Designing a minibinder against an Activator of Hsp90 ATPase 1 family protein

The target is an Activator of Hsp90 ATPase 1 family protein from Actinomycetes, possibly a single domain of it.

Target sequence: MVASQPIDPPSVDLGMLIRRPPHDVFEALADPSITSKFWYTKSSGRMAEGAELTWEWEMYGVARTIRVEKFDTDSKIQFTWDNYNPEEPTTVEFTLIPYENDTTYLHITETGYGGDLQAQVDGVRDSTAGFAYLIAALKAALEHDVTLRLVQDENPPNLQRH

Starting binder sequence: MKLTGREARAAKRAMELLLRRGMPSMSLVVAVNRFEAKYGPDPDPDAEVDGSDLVFAADRLRDRLELRAENSPDPEVRRRARELLRLI

This is the structural model for those sequences.
């Protein structure tokens, strides 16, 4: 036996305190007029229970199909999307936990990665960075009214090594 | 970085094979998409094209695969990493 495999499949799991009420955080995730400042650049509509949407990162030529599975106002959004493989969608969940002084702990998970263990780890590693940039940009936007282009700047065009 | 269309097509095909063989990487997806948006899927093999995005994505991936080939405790993961390195 070379190495034991983990009991649980690898998954994205991160969180951050956002110093704004749950409603503000919820709207920043659900309303494309807010979200498109720092994440996807285009959406076919607002998130809602049972909605099927298309999100686009136009600077990357990437489009994803989103299916909203749970939509609990100010509390939870769960959706599936065509992550890296349209035949094996993953499930993303945003949980908004009220915290002291009318603030929010935003918890993000992504589960359901397919492929062998190495592919799952590669996907989780890649997606964890993306969600970390999302959370940081959301925090800057809500707390400081600053637009950070973290997701856009992760893969700038024409980058060359020395 | 300037490449011939022939060189860029070969690089793009290698990256597409890596994606198909279970190497999920948004940087590879982005590199291929940007190239195709600018030059189409099959540029003239004798044309001069800007291959910078393709080359950078390949370099990052090569570094990761080399570390995996040297350091993974699983011989099958090491073997697969070496196989993927031959594509780039």
């Amino acid at each position: 036996m070379v190495a034991s495999q983990p009991i649980d499949p690898p998954s994205v799991d991160l969180g951050m305190l956002i110093r704004r009420p749950p409603h503000d955080v919820f709207e920043a995730l659900a309303d494309p007029s807010i979200t498109s400042k720092f994440w996807y650049t285009k959406s076919s509509g607002r998130m809602a229970e049972g909605a099927e949407l298309t999100w686009e990162w136009e600077m990357y030529g990437v489009a994803r199909t989103i299916r909203v599975e749970k939509f609990d106002t100010d509390s939870k959004i769960q959706f599936t999307w065509d992550n890296y493989n349209p035949e094996e969608p993953t499930t993303v969940e945003f949980t908004l936990i009220p915290y002291e002084n009318d603030t929010t702990y935003l918890h993000i998970t992504e589960t359901g990665y397919g492929g062998d263990l190495q592919a799952q780890v590669d996907g989780v590693r890649d997606s964890t960075a993306g969600f970390a940039y999302l959370i940081a940009a959301l925090k800057a936007a809500l707390e400081h009214d600053v637009t950070l282009r973290l997701v856009q700047d992760e893969n700038p065009p024409n980058l060359q090594r020395h | 970085m300037k490449l011939t269309g022939r060189e860029a097509r070969a690089a793009k095909r290698a990256m597409e094979l890596l994606l198909r063989r279970g190497m999920p990487s948004m940087s590879l997806v982005v590199a291929v998409n940007r190239f195709e948006a600018k030059y189409g899927p099959d540029p003239d093999p004798d044309a001069e094209v800007d291959g910078s995005d393709l080359v950078f994505a390949a370099d990052r991936l090569r570094d990761r695969l080399e570390l995996r080939a040297e350091n993974s405790p699983d011989p099958e993961v090491r073997r697969r990493a070496r196989e993927l390195l031959r594509l780039i």

All structures and binding outcomes here are computational predictions, and none has been measured.

1. The first candidate makes the change P24S in a binder loop, where proline rests against target Y84, A119 and G123. Predicted affinity is essentially unchanged, so the starting design remains the incumbent. Serine keeps only the contact with target Y84, which binder V29 now also meets, perhaps offsetting the loss.

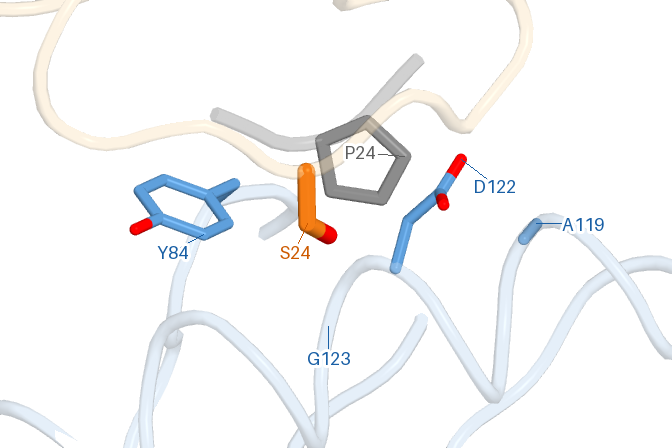
P24S beside target Y84, A119, D122 and G123, with the old side chain gray, the new one orange and target residues blue. These views use one predicted model apiece and draw its polar contacts as dashes; some don't hold up in repeat predictions, and the text doesn't count them.

2. Next come M26L in binder helix 2, and D59F and R62E in helix 3. M26 hydrogen-bonds through its backbone to target D126, D59 contacts target R161, and R62 has no steady partner. Predicted affinity increases, and all three changes enter the incumbent. L26 keeps the backbone bond and adds packing against target Y84, F59 lies against target R161, and E62 stays unengaged. Binder M1, K38 and R60 gain hydrogen bonds, while D63 loses its salt bridge. Better nonpolar packing is plausible, but no single change can take the credit.

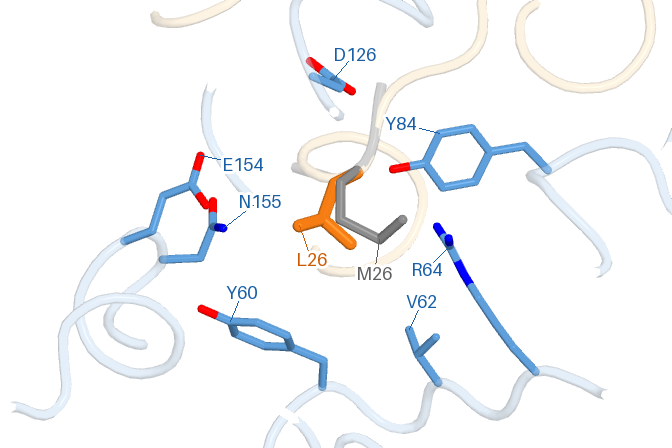
M26L among target Y60, V62, Y84 and D126.

3. P24S returns on this new background, where proline contacts target Y84, A119 and D122. The candidate scores level with the incumbent and is set aside. Serine retains target Y84 and D122, suggesting that the contact with target A119 is dispensable.

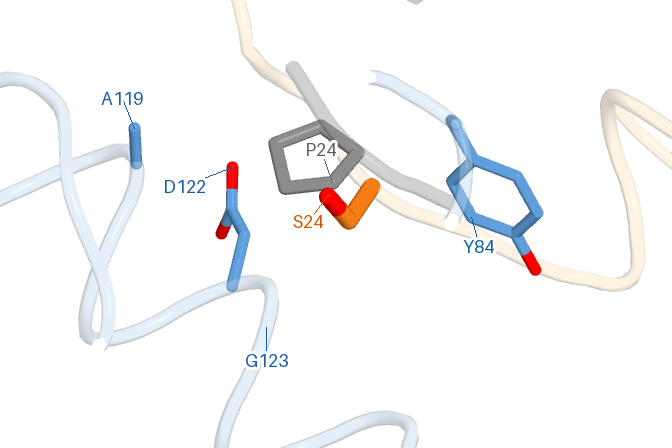
P24S near target Y84, A119, D122 and G123.

4. V55Q replaces a helix 3 valine that has no lasting contact with the target. This candidate scores above the incumbent and takes its place. Glutamine only grazes target R161, but binder S27 gains a hydrogen bond to target N155, and binder F56 settles against target N155 and P156. The benefit may therefore be indirect, although binder R60 and R64 each give up a polar contact.

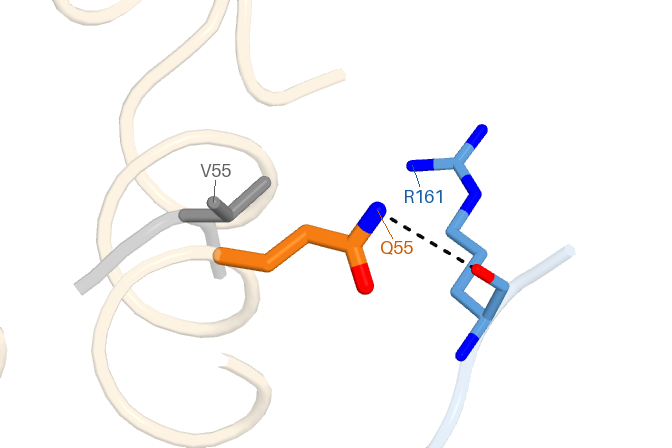
V55Q next to target R161.

5. This candidate combines P24A, L26E and R64Y. P24 touches target Y84, A119 and D122, and L26 nestles against target Y60 and Y84. Binder R64, in helix 3, forms a salt bridge with target D122 and lies along target R125. Predicted affinity is far lower, and the incumbent stays. The binder cannot be placed reliably on the target, so there are no new contacts to read. Putting a charge among aromatic rings and removing a salt bridge are both possible causes.

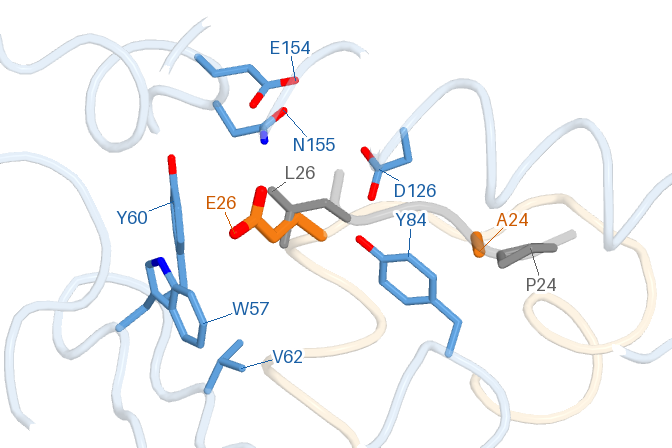
L26E and P24A, with target residues including Y60, Y84 and D126.

6. K38V and R64L replace basic side chains with nonpolar ones. K38, in helix 2, hydrogen-bonds to target N158, and binder R64 pairs with target D122. Together the changes are expected to hurt greatly, and they are dropped. V38 has no steady partner, and L64 only brushes target D122 and R125. Neither can make its predecessor's polar bond, which probably contributes to the decline.

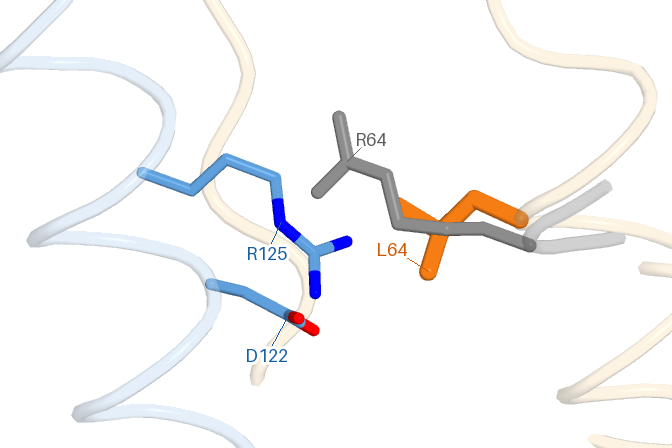
R64L facing target D122 and R125.

7. L26D arrives with R60H. L26 sits against target Y60 and Y84, while R60, in helix 3, holds target E154 by a salt bridge and a hydrogen bond to its backbone. The candidate scores far below the incumbent. D26 forms a salt bridge with the target's own R64 but also lies near the negative target D126, and H60 scarcely reaches target E154. Charge repulsion and the lost arginine bonds may together outweigh the new salt bridge.

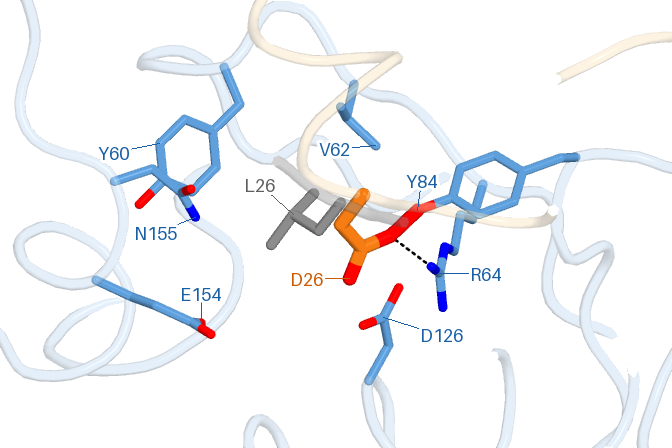
L26D among target Y60, R64, Y84 and D126.

8. R64K and R68K exchange helix 3 arginines for lysines. Both arginines form salt bridges with target D122, and they lean on target R125 and Q118, respectively. Predicted affinity decreases, so the arginines stay. K68 keeps its salt bridge but loses the packing, while K64 loses both and remains near the positive target R125. Charge alone seems insufficient here: arginine's longer reach and broad guanidinium group may matter at one or both positions.

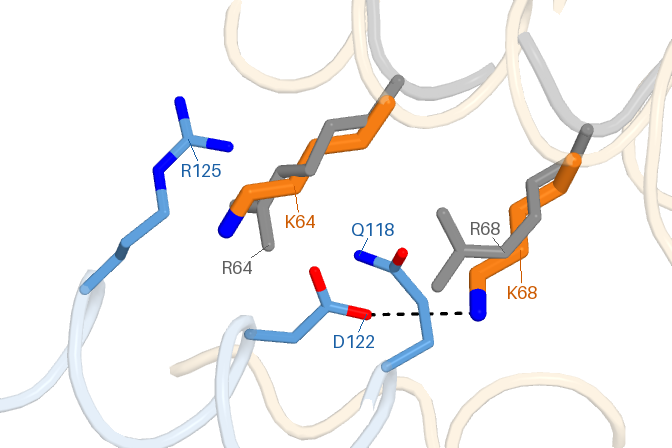
R64K and R68K with target Q118, D122 and R125.

9. F59N, on its own, replaces the ring lying against target R161 with a small amide. Predicted affinity decreases sharply, and F59 is retained. Asparagine still contacts target R161, and binder D63 regains its salt bridge there, but binder M1, S27 and F56 lose contacts with target Q160 or N155. An aromatic face suits arginine and may help position this whole target loop.

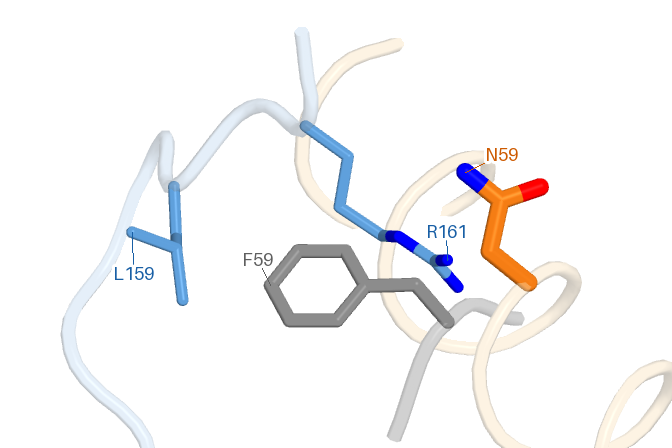
F59N beside target L159 and R161.

10. P24I is paired with F56Y. Proline meets target Y84, A119 and D122, and F56, in helix 3, fits against target N155, P156 and L159. The pair scores below the incumbent and is not kept. I24 trades target A119 for G123, while Y56 retains only target L159. The added hydroxyl may fit poorly against the loop, though the branched isoleucine could also be responsible.

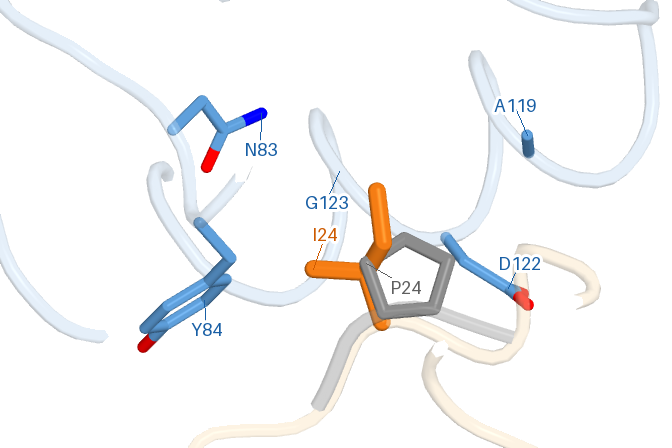
P24I near target Y84, A119, D122 and G123.

11. V29Q changes a helix 2 residue that lightly touches target V62 and Y84, and R79A changes a helix 4 residue with no steady target contact. Predicted affinity is about the same, and the incumbent stands. Q29 skims target V62 and A79 remains unengaged, consistent with minor roles for both positions.

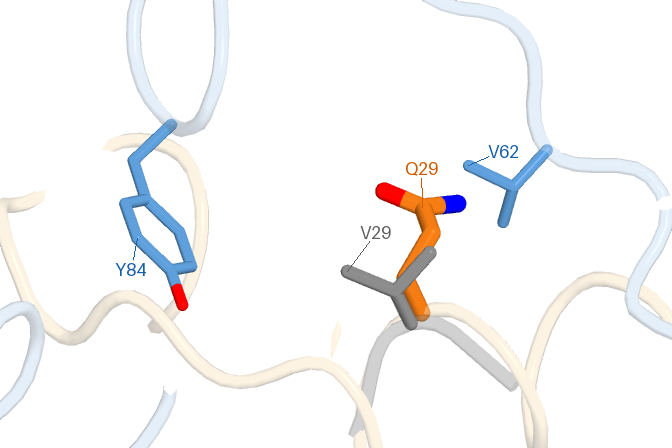
V29Q alongside target V62 and Y84.

12. F56T puts a small polar side chain where the ring meets target N155, P156 and L159. The change is expected to hurt and is discarded. Threonine still touches target L159 and hydrogen-bonds to the backbone of target N158 and L159, but the rest of the packing disappears, as do hydrogen bonds from binder M1, R34 and K38. The new polar bonds apparently cannot replace the ring's broad coverage.

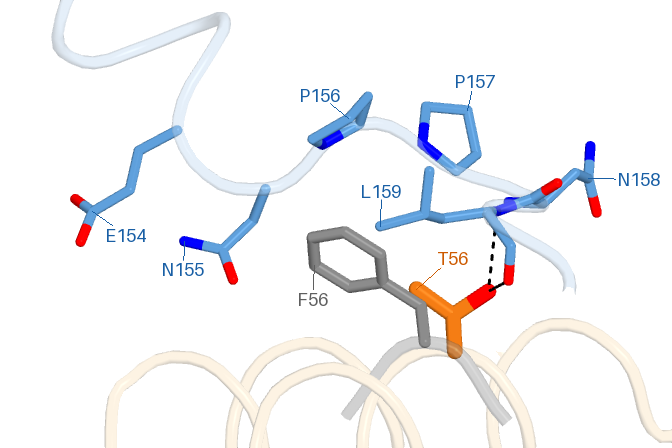
F56T along the target stretch from E154 to L159.

13. S52I and F59D both alter helix 3. S52 touches target N158 and hydrogen-bonds to target Q160, while F59 covers target R161. Predicted affinity is lower, and neither change is adopted. I52 contacts both of serine's partners without the hydrogen bond, and D59 still lies against target R161. Losing the hydroxyl, the ring or both may explain the result, despite the acid placed beside an arginine.

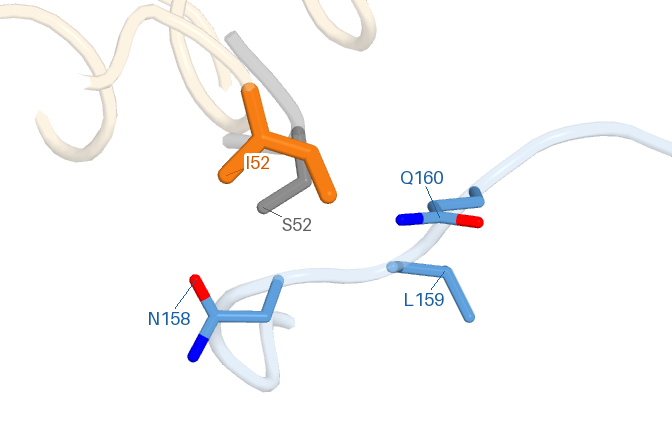
S52I with target N158, L159 and Q160.

14. P24S appears again, now with E36L in helix 2. Proline contacts target Y84, A119 and D122, whereas E36 has no stable target partner. Predicted affinity is higher, and this candidate becomes the incumbent. S24 touches only target D122, and L36 makes no steady contact, so the interface does not explain the gain. The earlier neutral results for P24S hint at a role for leucine, which favors helices, but E36L is not tested alone.

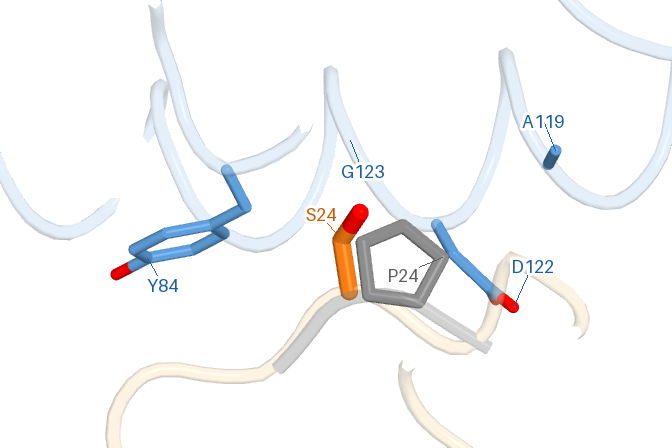
P24S shown with target Y84, A119, D122 and G123.

15. G22I, S52T and Q55E come together. G22, in a loop, grazes target A119 and D122, S52 hydrogen-bonds to target Q160, and Q55 just reaches target R161. The candidate scores below the incumbent, which is kept. I22 and E55 remain marginal contacts. T52 meets target N158 and Q160 but lacks the hydrogen bond, and binder M1 also loses its bond to target Q160. As with isoleucine, a branched side chain at position 52 may disturb the local geometry.

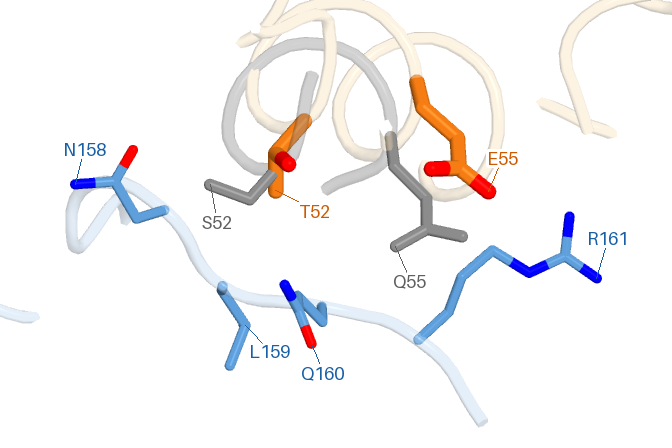
S52T and Q55E beside target N158, L159, Q160 and R161.

16. This candidate carries D50A, Q55L and F56L. D50, in strand 2, brushes target N158 and Q160, Q55 lightly touches target R161, and F56 spans target N155, P156 and L159. Predicted affinity is much lower, and the changes are rejected. A50 and L55 have no steady target contact, and L56 loses target P156. This fits a preference for phenylalanine at 56, although removing the polar neighbors may also contribute.

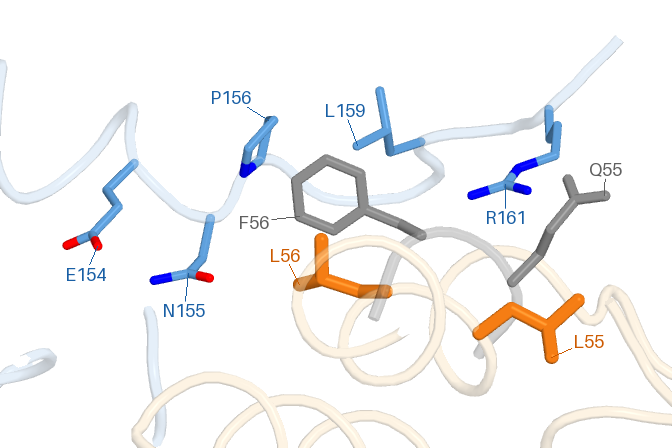
F56L and Q55L near target N155, P156, L159 and R161.

The best design overall is candidate 14, which carries P24S, M26L, E36L, V55Q, D59F and R62E. Its predicted affinity is far higher than that of the start, and its interface is modelled with confidence.

Final binder sequence: MKLTGREARAAKRAMELLLRRGMSSLSLVVAVNRFLAKYGPDPDPDAEVDGSDLQFAAFRLEDRLELRAENSPDPEVRRRARELLRLI

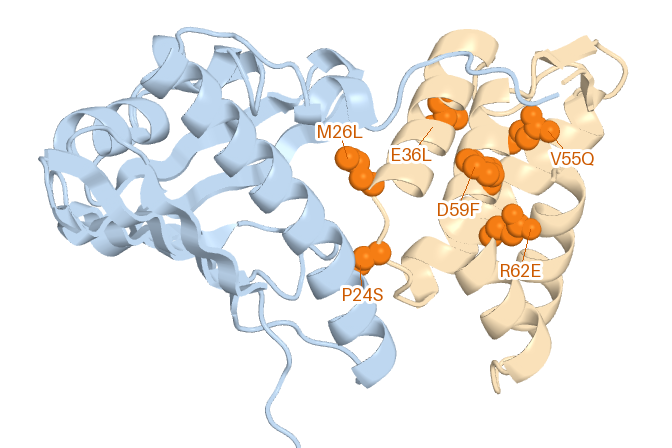
The whole final complex, with the target pale blue, the binder pale orange and side chains that differ from the start as orange spheres.

Along the target stretch from E154 to R161, the predictions favor aromatic packing supported by polar bonds. The clearest evidence, from single changes, supports phenylalanine at binder 56 against target N155, P156 and L159, phenylalanine at 59 against target R161, and glutamine over valine at 55. Combined changes suggest keeping binder S52 for target Q160, binder K38 for target N158 and binder R60 for target E154.

Elsewhere, again judging from combined changes, the predictions favor leucine at binder 26 against target Y60 and Y84, and arginines at binder 64 and 68 for target D122. Binder V30, N33 and R34 also engage target Y60 but are never varied, while position 24 accepts proline or serine. The predictions disfavor small polar replacements for the phenylalanines and, less certainly, acids at 26, branched side chains at 52 and substitutes for the salt-bridging arginines, even lysine.